A nanobody against an archaeal DUF6884 protein

The target was a DUF6884 domain-containing protein from Archaea, and the sequence used may cover only one domain of it.

Target sequence: MITIKVALVTACGAKKENTPQPAGKLYKSSRIRHLYRRSKELGLPFYILSAKYGLVNADTVIEPYDKVMTPERAAELLPQVREVIKNFDLIIFYKGGARKEYRELIEKACKETGTRLISFGYGNMGDIRNLDKILEGALYGI

The site combined a helical stretch with neighbouring loops. The binder was a 114-residue nanobody, numbered sequentially along its chain.

Starting nanobody: QVQLVESGGGLVQVGGSLRLSCVVSGSVSNIVDMGWYRQAPGKRREMVADIILGGILDYAGSVKGRFTISRDNAKKTSYLQMNNVKPEDTGVYYCRLFNSRDYWGQGTQVTVSS

Computed backbone of the complex, before any changes:
Amino acid sequence: MITIKVALVTACGAKKENTPQPAGKLYKSSRIRHLYRRSKELGLPFYILSAKYGLVNADTVIEPYDKVMTPERAAELLPQVREVIKNFDLIIFYKGGARKEYRELIEKACKETGTRLISFGYGNMGDIRNLDKILEGALYGI
Amino acid sequence: QVQLVESGGGLVQVGGSLRLSCVVSGSVSNIVDMGWYRQAPGKRREMVADIILGGILDYAGSVKGRFTISRDNAKKTSYLQMNNVKPEDTGVYYCRLFNSRDYWGQGTQVTVSS
């Protein structure tokens, strides 16, 4: 029996809470908070692509940090990002709010692991509310 | 019951080298961060080097290329190799573990002299 393993991914935010939080709650970002809530409603693993922590599960308690995703940092993180991504058949990446370096990192990692990547989201909340339909469309015929 | 004990601090000349060690006693699991922080007089404690879940390394910009963090899991020991030290590196160096709880060592003094 073949089961499709899917993960939801988005980039981290610049503004953070002042104390350790689950990664899904650390960032002062309405998109991340909405994605976190939707991921729980759908039973969908959710990871945040962090300039410090790499691809981190949204439920993992991490601390606030000041680190910028530069091309050099992305290269440093790529091995860890690949190790996480290779556990999944499909990555659904919400690209709204993501700087170029984040998008390129996830794209490169998925290419190198052979993992299917579907990007969505132009920064409006409607895309997040329709995540179930986006997931259904991606899994069509399963 | 978890204790972190630093050693290896002391006096070092500008341009010299020093190796700090941190031995972890007791049981700790699900480590997210293991690293070194420092505090100079009148300044806030700052991150120096960190080993993050999944083997990711993170360094403060002021020490990158000069300091190296490593660990020996069998000895439950973290190391900070400090090379080409500068007067700005003077301070108390603390070992840290994080797994939703913070664990800190007592600190070891490093003094860089000209």

On the target, the helix presented E72, R73, E76, L77 and Q80, and the loops supplied P20, K52, Y53, G54, T60 to E63, and K67. Every structure and binding outcome described here was computed, not measured.

1. R96T, in the nanobody's CDR3, was expected to reduce affinity sharply. The arginine had formed a salt bridge with target E63, which a short, neutral threonine cannot do. No reliable binding pose emerged, suggesting that this pairing mattered.

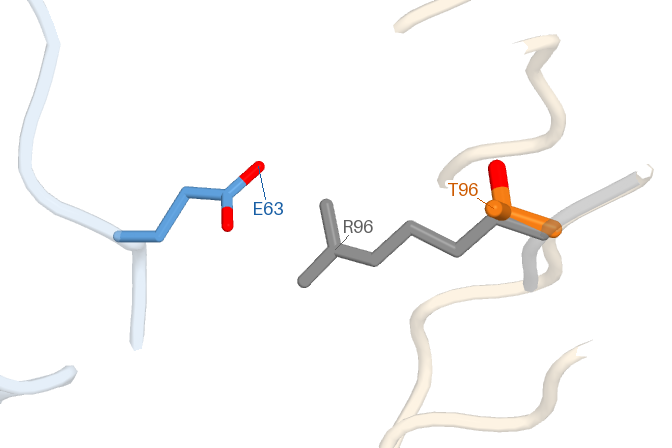
R96T beside target E63, overlaid on the earlier pose, with the old side chain gray, the new one orange and the target blue. In every panel, a dashed line is a polar contact in that particular model; only those that persist from model to model count as bonds in the text.

2. D58R, in CDR2, also ranked far lower than the starting design. The aspartate had rested against target K67 and formed a salt bridge with it. Reversing the charge probably turned attraction into repulsion, and the complex could not be modelled with confidence.

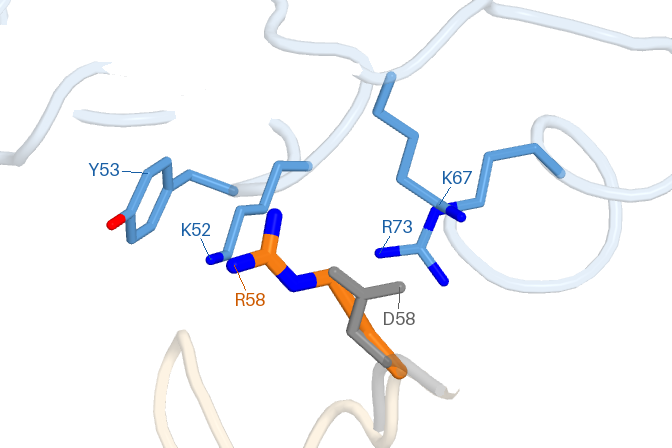
D58R overlaid on the earlier pose, with target K52, Y53, K67 and R73.

3. V32L+I52Y+L57Q+D58E was predicted to bind much more weakly. Nanobody V32, in CDR1, and I52, in CDR2, had both lain against target Y53, while the backbone of L57 hydrogen-bonded to target R73. Larger side chains may have crowded the tyrosine, but with four changes and no dependable pose, the cause stayed open.

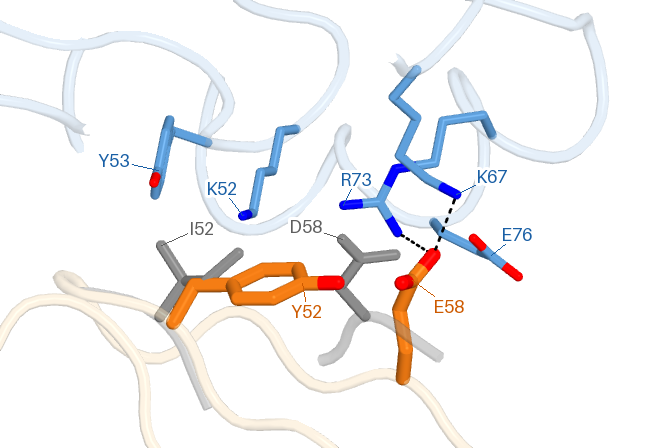
D58E and I52Y with target K52, Y53, K67, R73 and E76.

4. D102T, in CDR3, was expected to enhance affinity and became the running best. The aspartate had made no lasting target contact, and the threonine only grazed target E63. Nanobody F98 gained packing against E63, while S100 lost its contact with target V61. Removing a negative charge near the glutamate may have eased repulsion.

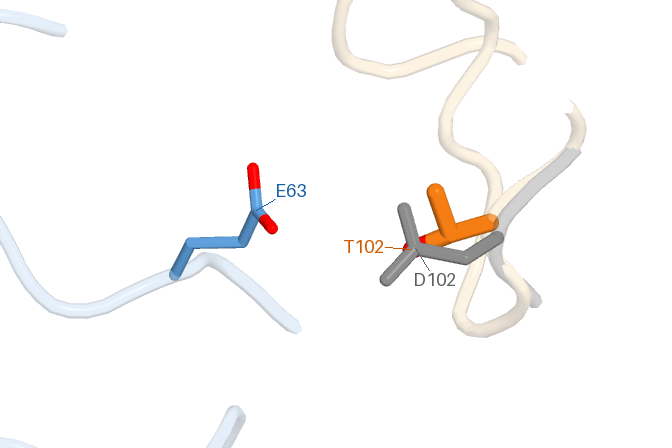
D102T near target E63.

5. M34I+D58E ranked higher still, and both changes were carried forward. CDR1 position 34 had no steady target contact with either side chain. The longer acid at 58 kept the salt bridge to target K67 and added one to R73. Nanobody L53 settled against target Y53 and S100 regained target V61, but I56 left target Y53 and L77, and L57 lost its backbone hydrogen bond. The extra salt bridge may have helped, though neither change was tested alone.

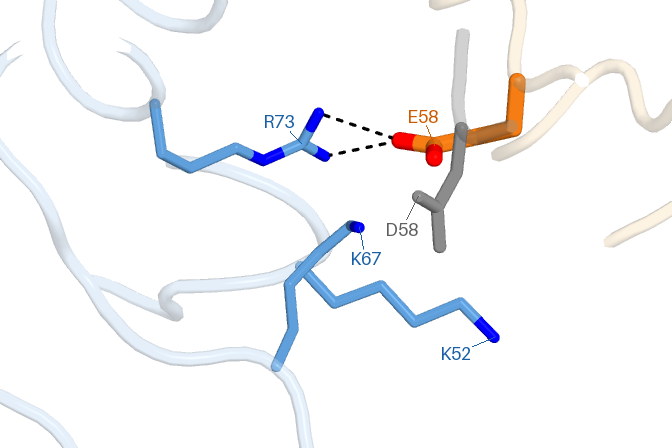
D58E with target K52, K67 and R73.

6. D33F+I52L+E58Q+F98Y was expected to hurt badly. In the running best, CDR1 residue D33 hydrogen-bonded to target Y53, and F98 lay across target P20, V61, I62 and E63. The variant removed that hydrogen-bonding side chain, reshaped position 52 and neutralised the acid facing target K67 and R73. Its placement was too uncertain to separate these effects.

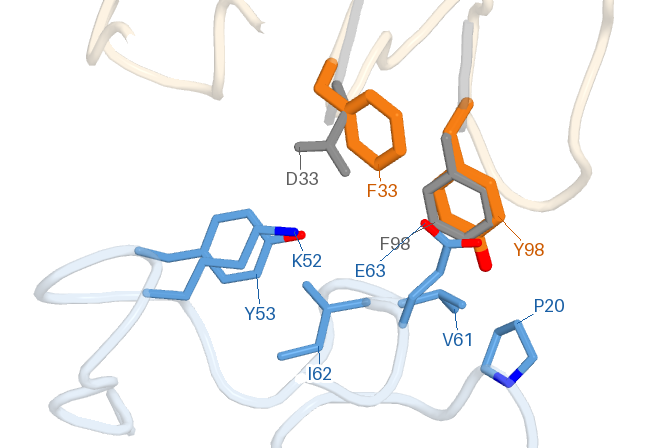
F98Y and D33F overlaid on the earlier pose, with target P20, K52, Y53, V61, I62 and E63.

7. With D33W+F98D, predicted binding was far weaker. A bulky tryptophan replaced the small acid beside target Y53, and a charge replaced the ring covering a largely nonpolar patch next to target E63. Either could plausibly have disrupted the interface, and no trustworthy pose was found.

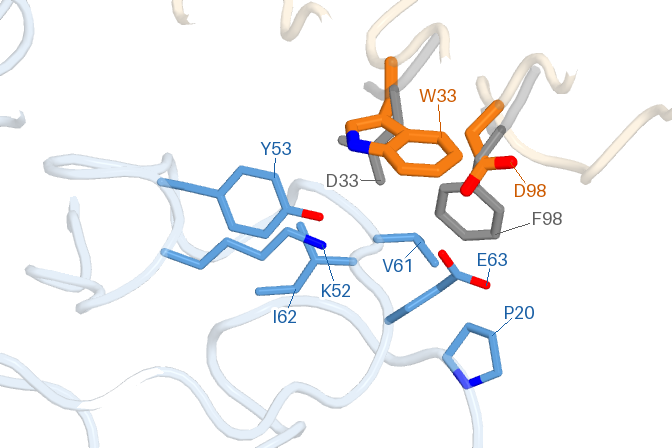
D33W and F98D overlaid on the earlier pose, with target P20, K52, Y53, V61, I62 and E63.

8. V32I+D33Y ranked lower than the running best. Isoleucine kept valine's packing on target Y53, but the new tyrosine hydrogen-bonded to and leaned on target E63, giving up the aspartate's contacts with Y53. In CDR2, I56 and L57 recovered their earlier contacts, while L53 left target Y53 and E58 lost target R73. These exchanges offered no clear explanation for the decline.

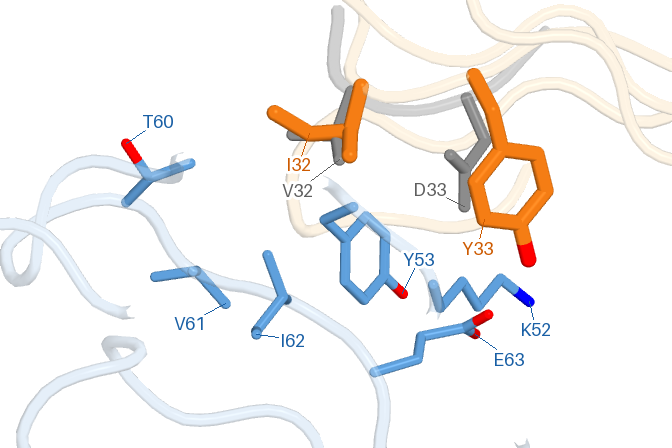
V32I and D33Y with target K52, Y53 and T60 to E63.

9. V32T+D33N+E58L+S100L was expected to reduce affinity greatly. It made the side chain at 32 more polar, removed the charge at 33 and enlarged the residue touching target V61. Leucine at 58 could not form the salt bridges to target K67 and R73, a plausible cost, although the pose was unresolved and no change was isolated.

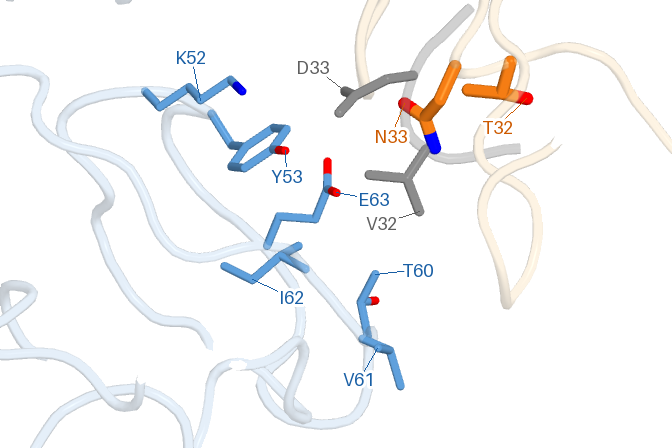
D33N and V32T overlaid on the earlier pose, with target K52, Y53 and T60 to E63.

10. R96K ranked far below the running best. Lysine still formed the salt bridge with target E63, and the only contact lost was between nanobody L53 and target Y53, so the contacts hardly explained so large a drop. Arginine's reach and its flat, hydrogen-bonding guanidinium group may matter beyond charge alone.

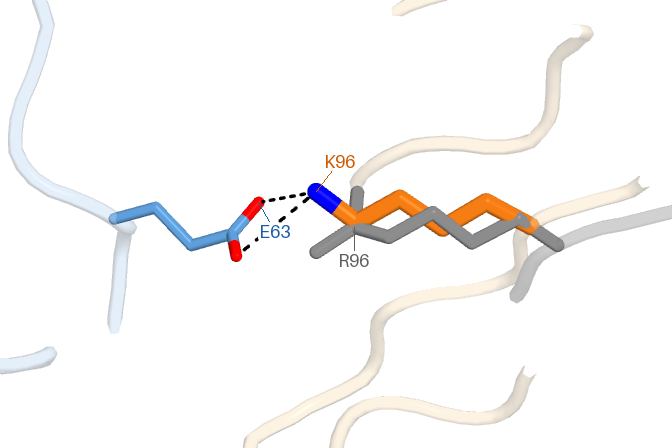
R96K facing target E63.

11. S100F, in CDR3, was predicted to bind more weakly. Phenylalanine touched target V61 just as serine had, with no new partners. The added bulk apparently brought no benefit at this spot.

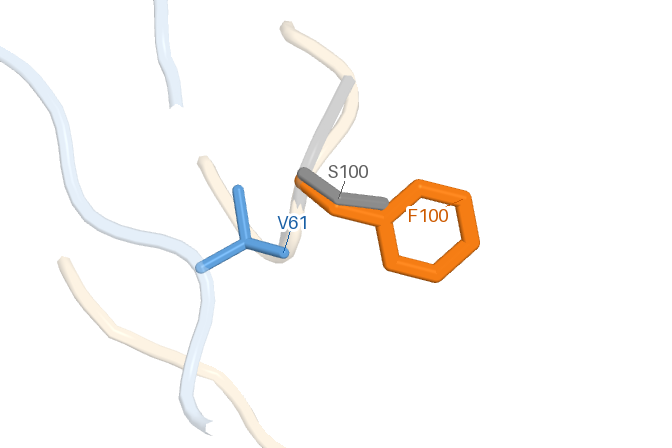
S100F beside target V61.

12. D33L+E58D+F98W+S100T was predicted to bind more tightly and became the running best. Leucine at 33 gave up the hydrogen bond to target Y53 and only brushed target E63, but it removed an acid that had sat close to that glutamate. The restored D58 formed salt bridges with target K52 and K67, letting go of R73. W98 and T100 kept their predecessors' partners. In CDR2, D50 paired with target K52, and I56 returned to target Y53 and L77 as L53 withdrew. Better charge matching may explain the gain, but the credit could not be assigned to one change.

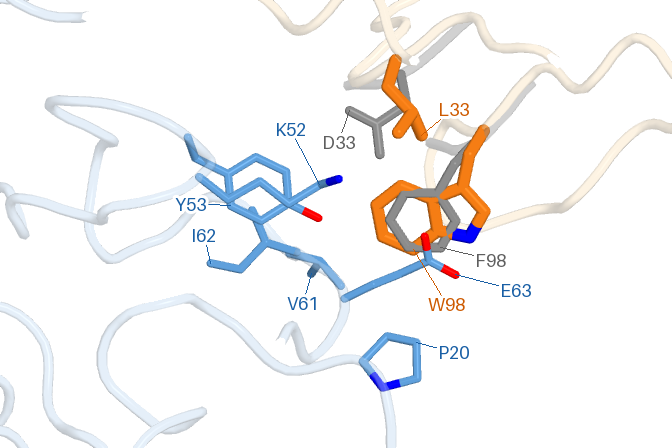
F98W and D33L with target P20, K52, Y53, V61, I62 and E63.

13. W98F ranked about level with the running best, so tryptophan stayed. Both rings covered target P20, V61, I62 and E63. This reversal suggested that either aromatic suited the patch, and that tryptophan had contributed little to the preceding gain.

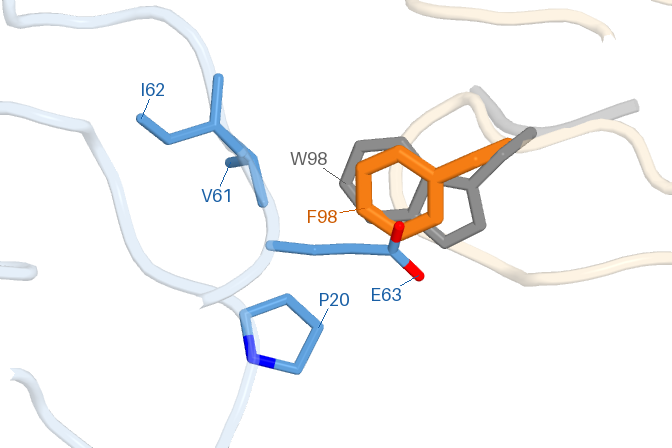
W98F against target P20, V61, I62 and E63.

14. I52V+L57M+D58Y+T100V was expected to hurt considerably. It shortened the side chain lying on target K52 and Y53 and altered those beside target R73 and V61. Tyrosine at 58 also removed the charge paired with target K52 and K67. That loss was a reasonable suspect, but no convincing pose was available to check it.

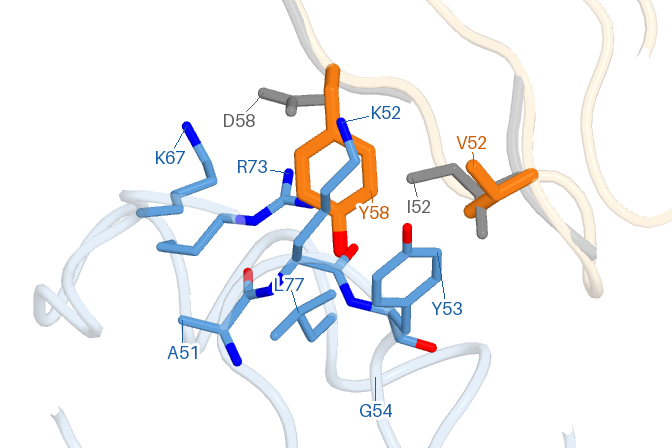
D58Y and I52V overlaid on the earlier pose, with target K52, Y53, K67, R73 and L77.

15. For V32T+R96H, the prediction was much weaker binding. Threonine lost valine's contact with target Y53, and histidine offered target E63 a hydrogen bond in place of the salt bridge. Nanobody W98 also slipped off target I62, and T100 off target V61. The result fitted the earlier sensitivity of position 96, though V32T may have shared the blame.

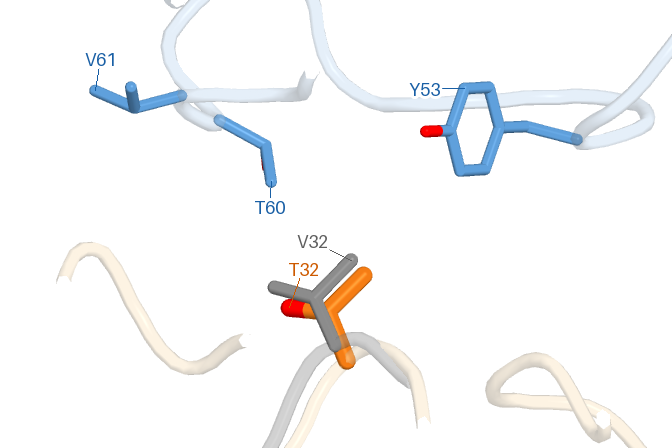
V32T with target Y53, T60 and V61.

16. D50Y+I52P+L57Y+R96E ranked far lower, leaving the running best unchanged. It removed the acid paired with target K52, put a backbone-restricting proline beside target Y53, enlarged the residue next to target R73 and set a negative charge opposite target E63. Any of these might have contributed, and no credible pose was obtained.

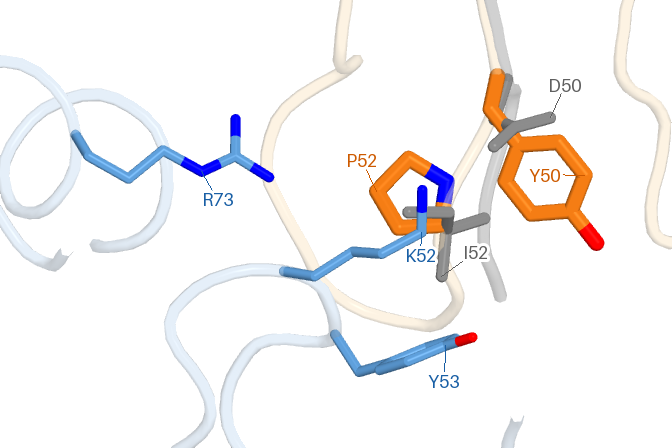
I52P and D50Y overlaid on the earlier pose, with target K52, Y53 and R73.

The best design overall was variant 12, which differed from the start by D33L+M34I+F98W+S100T+D102T. It was predicted to bind much more tightly than the starting nanobody, with a confidently modelled interface.

Final nanobody: QVQLVESGGGLVQVGGSLRLSCVVSGSVSNIVLIGWYRQAPGKRREMVADIILGGILDYAGSVKGRFTISRDNAKKTSYLQMNNVKPEDTGVYYCRLWNTRTYWGQGTQVTVSS

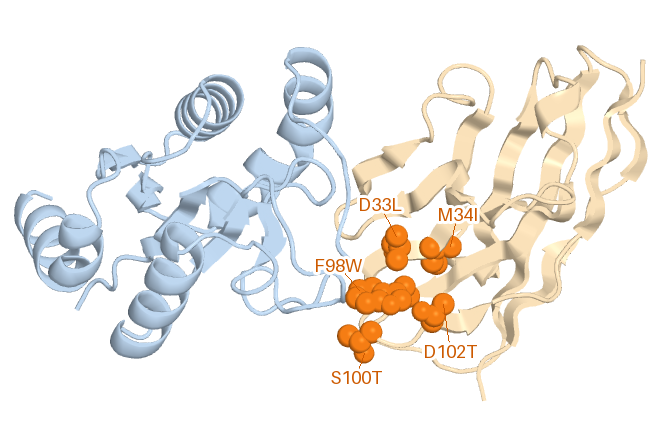
The final complex, with the target pale blue, the nanobody pale orange and the side chains that differ from the start as orange spheres.

The predictions favored a binder that matched the charges of this site. Target E63 was best served by arginine at nanobody position 96, which even lysine could not replace, and by neutral residues at 102 and possibly 33. Target K52 and K67 were met by acids at 50 and 58, with aspartate or glutamate workable at 58. Framework K64 paired with target E72 and E76, though it was never varied.

Around these charges, the favored design placed aliphatic V32, I52 and I56 against target Y53, with the L57 backbone bonded to target R73. Position 98 suited phenylalanine or tryptophan over target P20, V61 and I62, and position 100 suited a small serine or threonine. The clearest things to avoid were replacing R96, putting a positive charge at 58 and adding a bulky ring at 100. Aromatics at 33, neutral residues at 58 and substitutions at 32 or 52 also fared poorly, but only ever alongside other changes.